# Fitting an antibody to a charged surface of GroES

A surface that mixes acids, bases and exposed hydrophobic groups is awkward to bind: each polar group an antibody buries loses its water and needs a well-placed partner in return. That is the problem at this site, formed by strands and loops of the co-chaperonin GroES from Elemovirus. All structures and binding changes here are computed predictions, not experimental observations.

Target sequence: MKVVLSNILVKEIKEDVKTSSGLYLGDGQDIKFHRGEVIEIGENVDKVNVGETIWFDRHRTYPINYQGIEYLIMGYENVVIVE

Starting antibody Fv: VH: QVQLQESGPGLVKPSETLSLTCTVSGGSINADYQEWGWIRQPPGKGLEWIGSIDDRRYTYYNPSLKSRVTISVDTSKNQFSLKMNSMTAADTAVYYCARYGSGYDVETGVGTRLAFEYWGQGTLVTVSS VL: QSALTQPPSVSGAPGQRVAISCTGSSALFGAESEVHWYQQLPRTAPKLLIYGYSNRPSGVPDRFSGSQSGTSASLVITGLQPEDEADYFCQSYDFDLYRFVFGTGTKVTVL

Predicted structure:
């Protein structure tokens, strides 16, 4: 499978939710970010690598099943943190 | 097939707390990539999203209601719940529980994104003395 | 209070075509924000009718279709039937405010 353009393929990391120590955006709103491992990257992605753990907005993702495994497809711009 | 059913009191006094429970059958409250939500509809009016809780237990609330709403999950009963404080007559509505997700349809392989696929039958909550 | 506006009502005779518009700010339309449609028969819960602008779930007749253009979405019912008399709501997600938005609703009357 090849991911194209600026897209990334991510496998969500399903650990217990912890209180984030400082990632709040906007007045009066809590924005929740999910964690995932980068599985594949498109040719235009240059600051995120395969195998890295990222934080992203799950509402901006599209689910896909590939060979029995659930992944998320998203645009590279949806990444907010690389661990 | 997933089915949702609301339960709770149909009458609440002003200033008191509404407590509703949604029982999930035909599926798991822990299903991946799913979010479980509450939506209300005042009689003869439109739909308003109240809030939701996802499979990672993150909660999302409508900013207009956030200060008085709490959503929780009881995995042992396959249920999720709504508590809404300081009820007023303006809160009289039919309350629905619903499921949406960034998951995929197993039969088609197509992901439904941010759509409410399954709804409970709704329960009327009247706020009156 | 809703950022998606629909006509309050539309009507048509059996067999006719009706269209329901759903309009709002650009944040509610486009590549990130998809529009979905729900049918609410009298005294029942809403039912998902169209998702992602134009996709029909299994069991929805092909006389229902949806489309998107600019800052609007449209639901079309062709071959109108008496059982189509219901309220119809569009819905999107506002990525600027991080909340779900339902349209104001349209009552379809079959004459």
């Amino acid at each position: 499978m090849k991911v194209v353009l600026s897209n990334i393929l991510v496998k969500e990391i399903k650990e217990d939710v912890k209180t984030s120590s400082g990632l709040y955006l906007g007045d009066g709103q809590d924005i929740k970010f999910h964690r995932g491992e980068v599985i594949e990257i498109g040719e235009n992605v240059d600051k995120v690598n395969v195998g890295e753990t990222i934080w992203f907005d799950r509402h901006r993702t599209y689910p896909i099943n590939y060979q029995g495994i659930e992944y998320l497809i998203m645009g590279y711009e949806n990444v907010v943190i690389v661990e | 097939q997933v089915q949702l059913q609301e339960s709770g009191p149909g009458l609440v006094k002003p200033s008191e707390t509404l407590s509703l429970t949604c029982t999930v059958s035909g599926g798991s409250i822990n299903a991946d990539y799913q979010e479980w939500g509450w939506i209300r509809q005042p009689p003869g009016k439109g739909l308003e999203w109240i809030g939701s809780i996802d499979d990672r237990r993150y909660t999302y609330y409508n900013p207009s209601l956030k200060s008085r709403v709490t959503i929780s999950v009881d995995t042992s009963k396959n249920q999720f719940s709504l508590k809404m404080n300081s009820m007023t007559a303006a809160d009289t509505a039919v309350y629905y529980c619903a499921r949406y997700g960034s998951g995929y349809d197993v039969e088609t392989g197509v992901g439904t994104r941010l759509a409410f696929e399954y709804w409970g039958q709704g329960t009327l909550v009247t706020v009156s003395s | 209070q809703s950022a998606l506006t629909q006509p309050p009502s539309v009507s048509g005779a059996p067999g006719q075509r009706v269209a329901i518009s759903c309009t709002g700010s650009s944040a509610l339309f486009g590549a990130e924000s998809e529009v979905h449609w729900y049918q609410q028969l009298p005294r029942t819960a809403p039912k998902l009718l169209i998702y992602g602008y134009s996709n029909r779930p299994s069991g929805v007749p092909d006389r229902f279709s949806g489309s998107q253009s600019g800052t609007s979405a449209s639901l079309v019912i062709t071959g109108l039937q008496p059982e189509d008399e219901a309220d119809y709501f569009c819905q999107s997600y506002d990525f600027d405010l991080y909340r779900f938005v339902f349209g104001t609703g349209t009552k379809v009357t079959v004459l």

Antibody residues are marked HC (heavy chain) or LC (light chain), and unmarked residues belong to the target. Numbering is sequential along each chain. Each mutant is compared with the parent sequence, the best design up to that point.

## 1. LC E32D

This CDR-L1 substitution is predicted to improve binding and enters the parent sequence. Like the glutamate before it, LC Asp32 lies against Arg60 and forms a salt bridge with it. A shorter acid may hold that pair with less loss of flexibility, although hydrogen bonds also rearrange elsewhere and the contacts do not settle the cause.

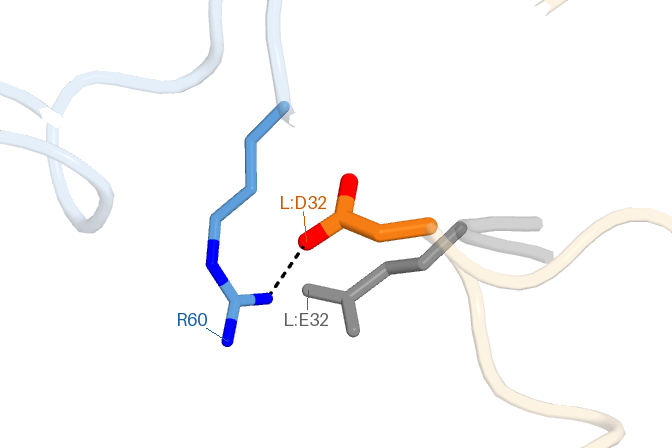
LC E32D beside Arg60, with the old side chain gray, the new one orange and target residues blue. Only one of the repeated predictions is pictured each time, with dashes for its possible hydrogen bonds; the discussion ignores those that don't recur across predictions.

## 2. HC D55G, Y60F, R113S and L114F

The mutant scores far below the parent sequence. In the parent's CDR-H2, HC Asp55 pairs with Arg58, and HC Tyr60 rests on Lys32 and His59. In CDR-H3, HC Arg113 hydrogen-bonds to Tyr62 and the Arg60 backbone, while HC Leu114 touches His59. Removing both charged side chains could be costly, but the mutant has no reliable pose from which to judge.

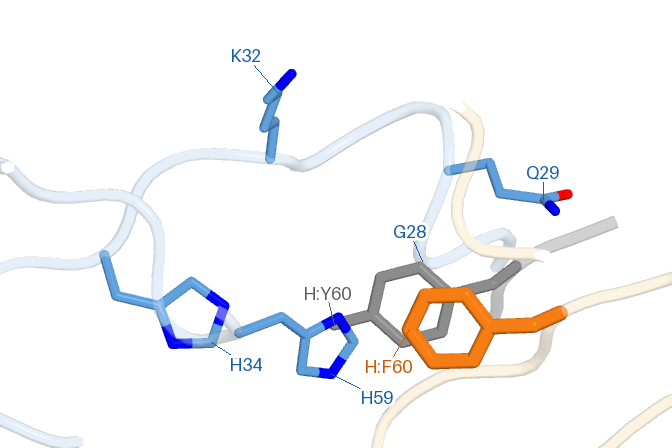
HC Y60F with Lys32, His34 and His59.

## 3. HC Y33F and D55T, LC Y93W and F95L

These substitutions bring a large predicted loss. Phenylalanine lacks the hydroxyl that HC Tyr33, in CDR-H1, offers to Glu12, and threonine cannot replace the HC Asp55 salt bridge to Arg58. The CDR-L3 changes reshape side chains beside His59 and Arg60. The model cannot place this mutant with confidence, so the cause stays open.

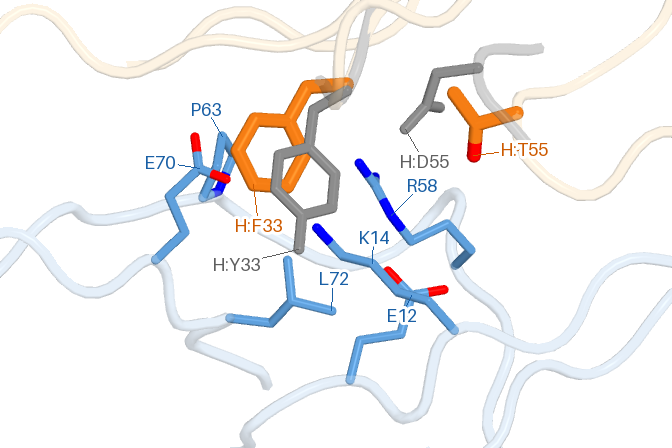
HC Y33F and D55T near Glu12, Arg58, Glu70 and Leu72.

## 4. HC D55N, S102P and Y104V, LC Y98W

This combination is predicted to impair binding severely. HC Asn55 keeps a hydrogen bond to Arg58, but the charge pairing is gone. In CDR-H3, HC Pro102 adds contact with Arg58, while HC Val104 sits against Pro63 and Asn65 without the tyrosine's main-chain bond to Pro63. LC Trp98, in CDR-L3, trades Ile31 for Lys32 and Asp57. The lost acid is a plausible contributor, though it is not tested alone here.

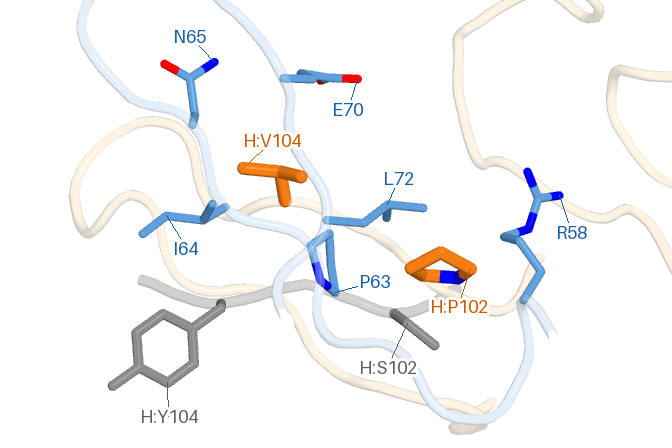
HC Y104V and S102P near Arg58, Pro63 and Asn65, with the old binder laid onto the new pose.

## 5. HC R56N and G109A

The pair scores above the parent sequence, and both substitutions are kept. In CDR-H2, HC Arg56 lies along Lys14 and Glu15 and bonds to the Glu15 backbone. Asparagine preserves these contacts and adds hydrogen bonds to Glu12 and the Ile13 backbone. A compact, neutral amide plausibly suits this mixed-charge patch. Neither residue at HC 109 makes steady contact, but alanine might contribute by stiffening CDR-H3.

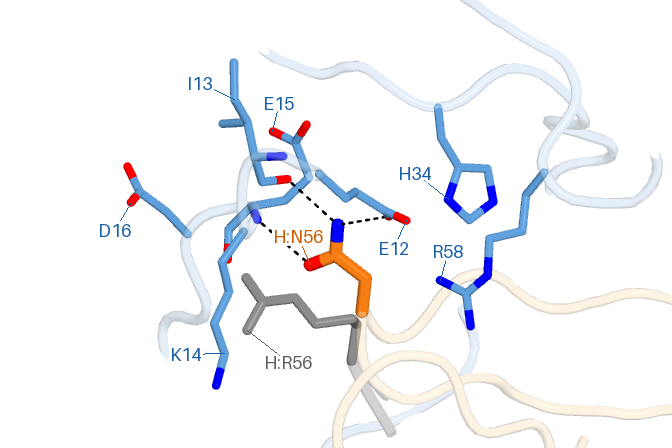
HC R56N among Glu12, Ile13, Lys14 and Glu15.

## 6. HC N56D and L114P, LC Y53N and L97I

The result is a predicted loss. HC Asp56 gains salt bridges to Lys14 and Arg58, but gives up the asparagine's backbone hydrogen bonds and puts a negative charge near Glu12. HC Pro114 loses the leucine's contact with His59. LC 53, in CDR-L2, stays clear of the target, and LC Ile97, in CDR-L3, only grazes Ile31. The new salt bridges apparently cannot pay for the other changes.

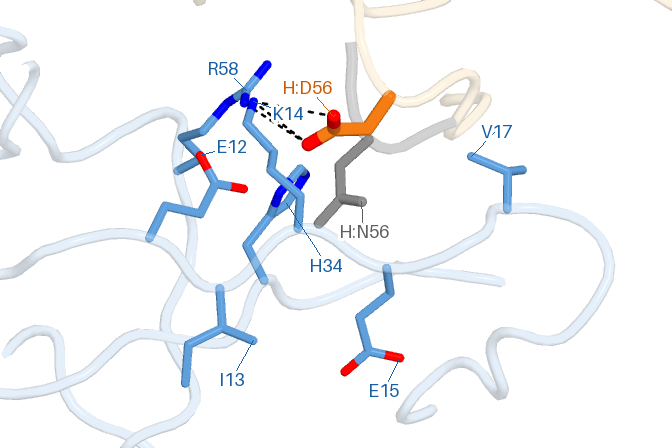
HC N56D with Glu12, Lys14, His34 and Arg58.

## 7. HC R57G and LC D32E

Together these score below the parent sequence. Glycine removes the packing of HC Arg57, in CDR-H2, against Tyr24, and the pose shifts. LC Glu32 still pairs with Arg60, but it reverses the favorable substitution of the first mutant, so either change could be responsible.

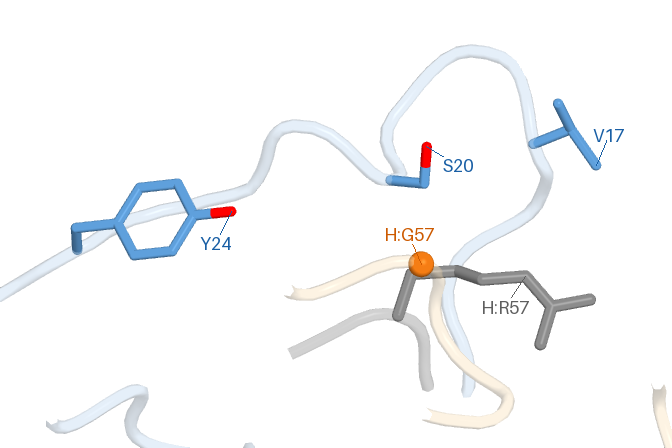
HC R57G near Val17, Ser20 and Tyr24.

## 8. HC Y33P

Proline here is predicted to impair binding. HC Tyr33 spans Glu12, Arg58, Pro63, Glu70, Tyr71 and Leu72, and hydrogen-bonds to the Glu12 backbone. Proline reaches only Pro63, Glu70 and Leu72, and the antibody settles differently. The broad aromatic side chain seems to join patches that a small ring cannot, though proline may also distort CDR-H1.

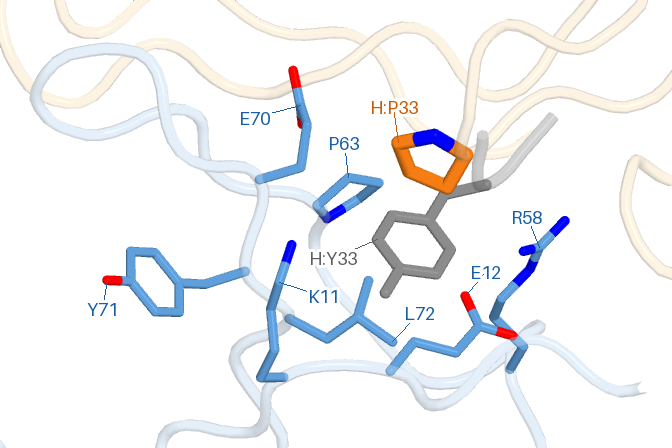
HC Y33P with Glu12, Arg58, Pro63, Glu70 and Leu72.

## 9. HC G111P

This CDR-H3 mutant scores below the parent sequence. Glycine hardly meets Tyr62, whereas proline packs against both Tyr62 and Pro63. Elsewhere, HC Tyr33 loses Pro63 and HC Asn56 loses its bond to Ile13. In this background, the local packing may come at the expense of the wider fit.

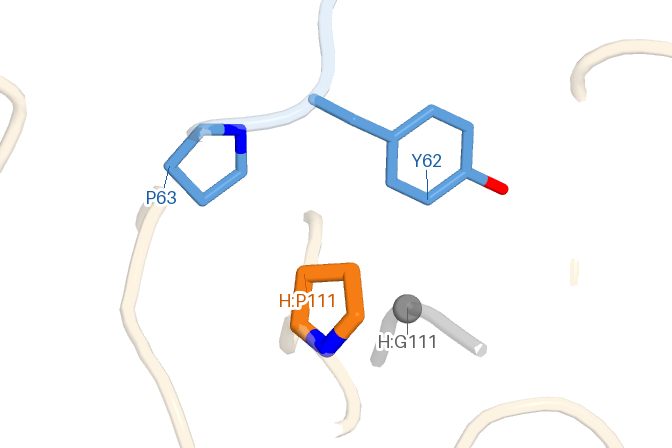
HC G111P beside Tyr62 and Pro63.

## 10. HC Y58F

Predicted binding is essentially unchanged, and the parent sequence stands. This CDR-H2 ring stays against Glu15 and His34 while exchanging Ile31 for Lys32. The tyrosine hydroxyl has no hydrogen bond to the target in this parent, which may be why it is dispensable.

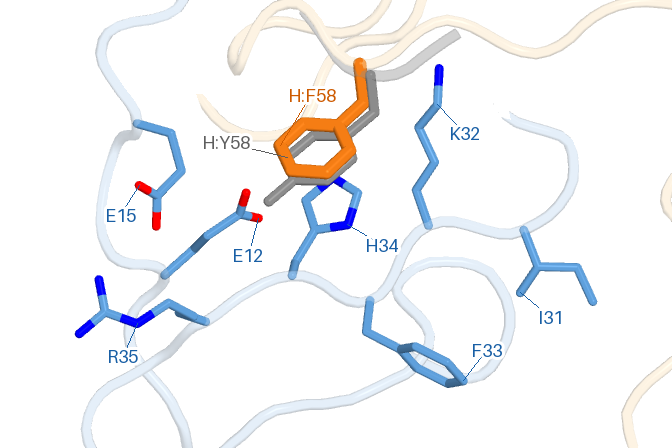
HC Y58F among Glu15, Ile31, Lys32 and His34.

## 11. HC S102L

Leucine at this CDR-H3 position gives a predicted loss. Serine just brushes Pro63, while leucine presses against Pro63 and Arg58. A greasy group beside the arginine may hinder its solvation, but the contacts offer no clear explanation. A distant main-chain bond between HC Ile71 and Gly26 also disappears.

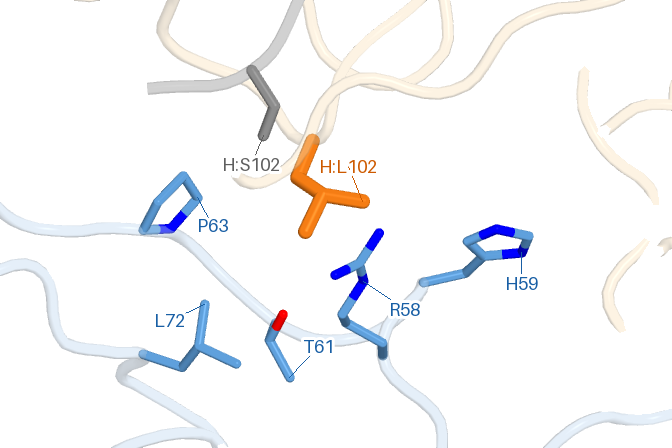
HC S102L near Arg58 and Pro63.

## 12. HC D55Y

This single substitution is predicted to impair binding greatly. Tyrosine hydrogen-bonds to Glu12 and Arg58 and packs against both and His34, yet it forfeits the aspartate's salt bridge to Arg58. HC Tyr33 also loses its hold on Glu12. The position appears to need a small acid, with lost charge and added bulk both possible costs.

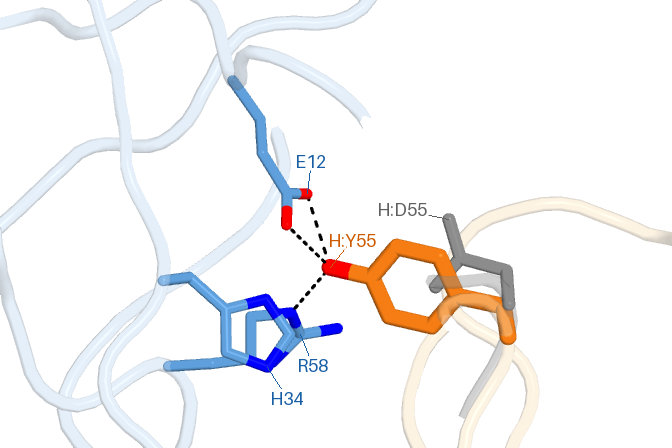
HC D55Y with Glu12, His34 and Arg58.

## 13. HC G111P and L114N, LC E34D and F95H

The mutant scores above the parent sequence and replaces it. HC Asn114 keeps the leucine's contact with His59 and adds a hydrogen bond to its backbone. In CDR-L1, LC Asp34 hydrogen-bonds to Tyr62, which the glutamate only skirts. LC His95 retains the phenylalanine's contact with Arg60 but leaves His59. HC Pro111 packs on Tyr62, and HC Tyr104 gains bonds to the Pro63 and Ile64 backbone.

Better polar pairing could explain the predicted gain, but no substitution can claim it individually. HC G111P is unfavorable alone, so its new neighbors either accommodate it or outweigh its cost.

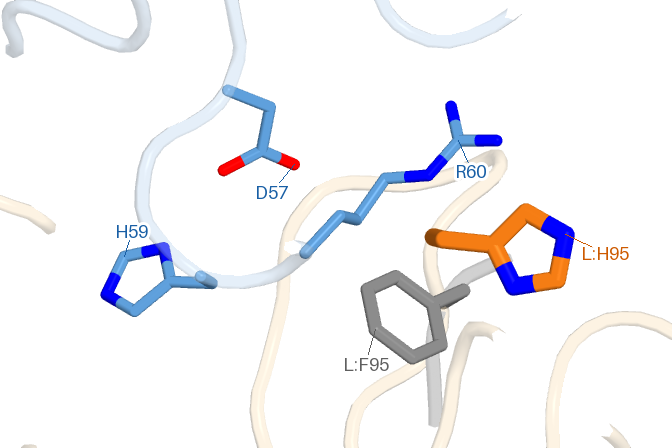
LC F95H near Asp57, His59 and Arg60.

## 14. LC Y93Q

A large predicted loss follows. LC Tyr93 hydrogen-bonds to Asp57 and lies against Asp57 and His59, whereas glutamine makes only glancing contact with His59. HC Ser102 and HC Tyr104 also lose Pro63. The rigid ring probably supplies both packing and the reach to place a donor at the aspartate.

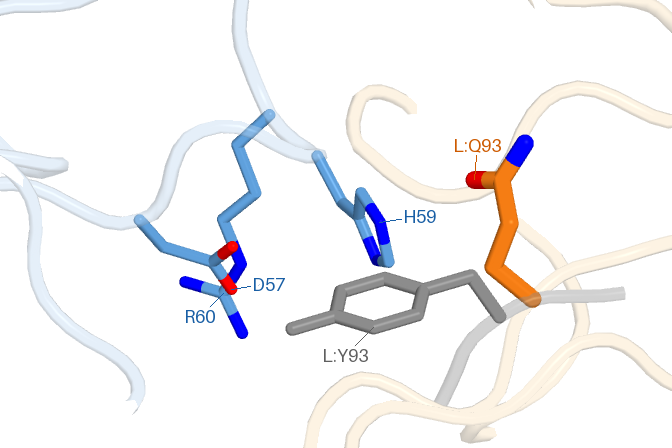
LC Y93Q with Asp57, His59 and Arg60.

## 15. HC Y61R and Y104F

This mutant scores about level with the parent sequence and is not adopted. In CDR-H2, HC Arg61 keeps the tyrosine's contact with Gly28, bonds to its backbone and forms a salt bridge with Asp30. HC Phe104 packs against Pro63 and Ile64 but loses the hydrogen bonds to their backbone. The effects may cancel, or both may be small.

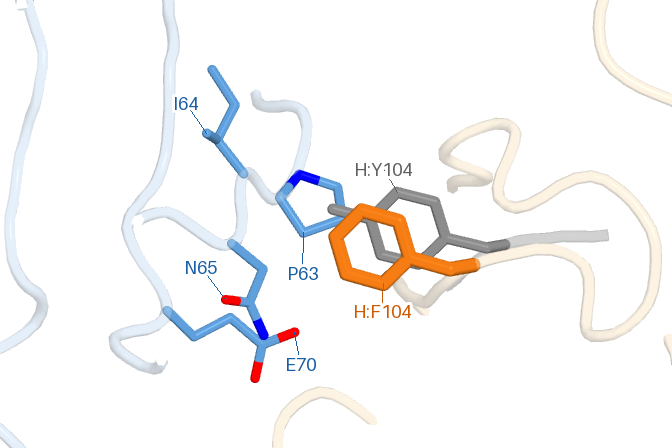
HC Y104F beside Pro63, Ile64 and Asn65.

## 16. HC D54E, Y60L and Y104E, LC E34-site D34L

These changes are predicted to impair binding. In CDR-H2, HC Asp54 bonds to His34 and pairs with Arg58, but the longer glutamate turns to His59. HC Leu60 and HC Glu104 keep only marginal contact with His59 and Pro63, respectively. LC Leu34 touches Tyr62 but cannot hydrogen-bond to it. The pose moves, and the loss may well be shared among them.

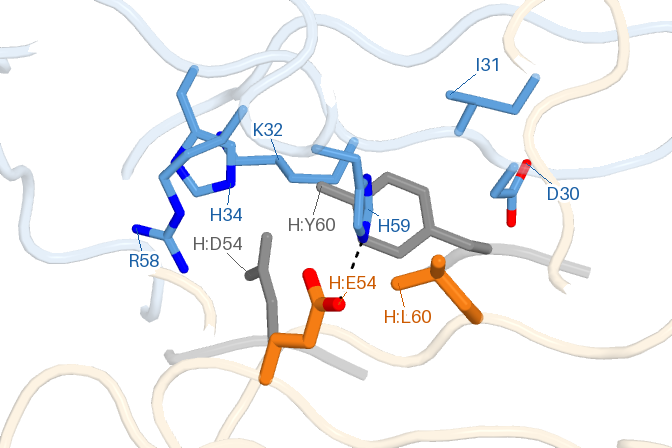
HC Y60L and D54E near Lys32, His34, Arg58 and His59.

## 17. HC Y58K

Lysine brings no clear predicted gain or loss, so tyrosine stays. In this parent, HC Tyr58 hydrogen-bonds to Glu15 and packs against Glu15 and His34. Lysine keeps His34 and engages Phe33 and its backbone instead. Taken with the phenylalanine mutant, this suggests a tolerant position with alternative partners.

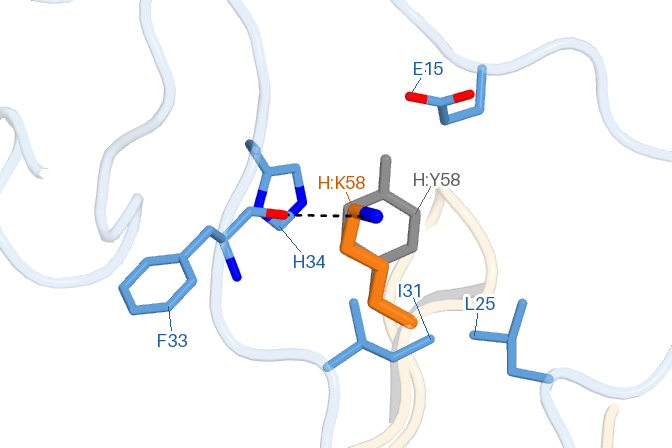
HC Y58K with Glu15, Phe33 and His34.

## 18. HC D54E, D55E, R57D and N114F

The mutant falls far below the parent sequence in score. Both glutamates preserve the aspartates' salt bridges, HC Glu54 to Arg58 and HC Glu55 to Lys14 and Arg58. However, HC Asp57 leaves Tyr24 for Val17, and HC Phe114 loses the bond to the His59 backbone. The pose shifts, and HC framework contacts with Leu25 and Gly26 break. Keeping the charge pairs is not enough, perhaps because longer acids displace the loop.

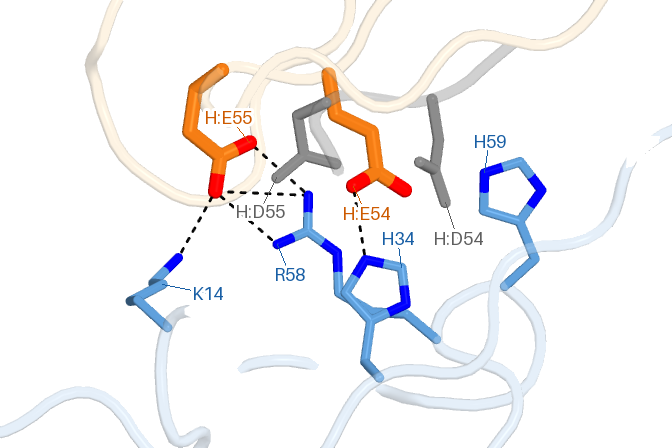
HC D54E and D55E with Lys14, His34, Arg58 and His59.

## What this surface asks of a binder

The best design is mutant 13, which scores far above the starting antibody, with a moderately confident predicted interface. It carries HC R56N, G109A, G111P and L114N, and LC E32D, E34D and F95H.

Final sequence: VH: QVQLQESGPGLVKPSETLSLTCTVSGGSINADYQEWGWIRQPPGKGLEWIGSIDDNRYTYYNPSLKSRVTISVDTSKNQFSLKMNSMTAADTAVYYCARYGSGYDVETAVPTRNAFEYWGQGTLVTVSS VL: QSALTQPPSVSGAPGQRVAISCTGSSALFGADSDVHWYQQLPRTAPKLLIYGYSNRPSGVPDRFSGSQSGTSASLVITGLQPEDEADYFCQSYDHDLYRFVFGTGTKVTVL

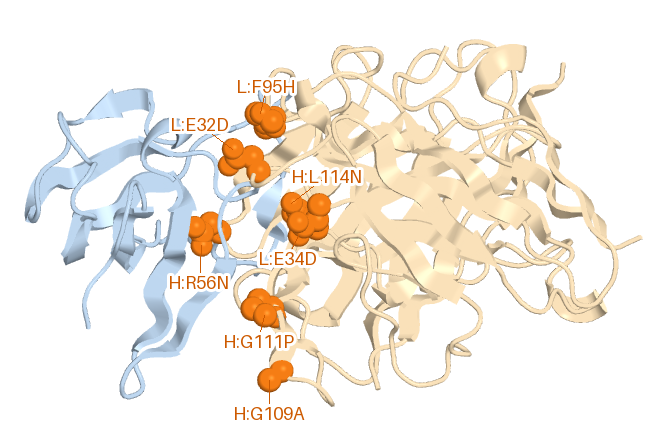
The final complex, with the target pale blue, the binder pale orange and side chains that differ from the start as orange spheres.

The predictions favor short acids facing the target's bases: HC Asp54 and HC Asp55 at Arg58, and LC Asp32 at Arg60. Every mutant that replaces HC Asp55 suffers a large predicted loss, although only tyrosine is tested alone.

They also favor tyrosine at HC 33, across Arg58, Glu70 and Leu72, and at LC 93, against Asp57 and His59. With less certainty, since these arrive in groups, they favor compact hydrogen-bonding residues: HC Asn56 by Glu12, HC Asn114 at the His59 backbone and LC Asp34 at Tyr62. The modelled interface extends through main-chain bonds from the HC framework to Gly22, Tyr24 and Gly26, which no substitution probes directly.

HC 58 has room for variation. The predictions argue against bulk at HC 55 and HC 102, against replacing the two key tyrosines with smaller residues, and against assuming that added packing or another salt bridge must help.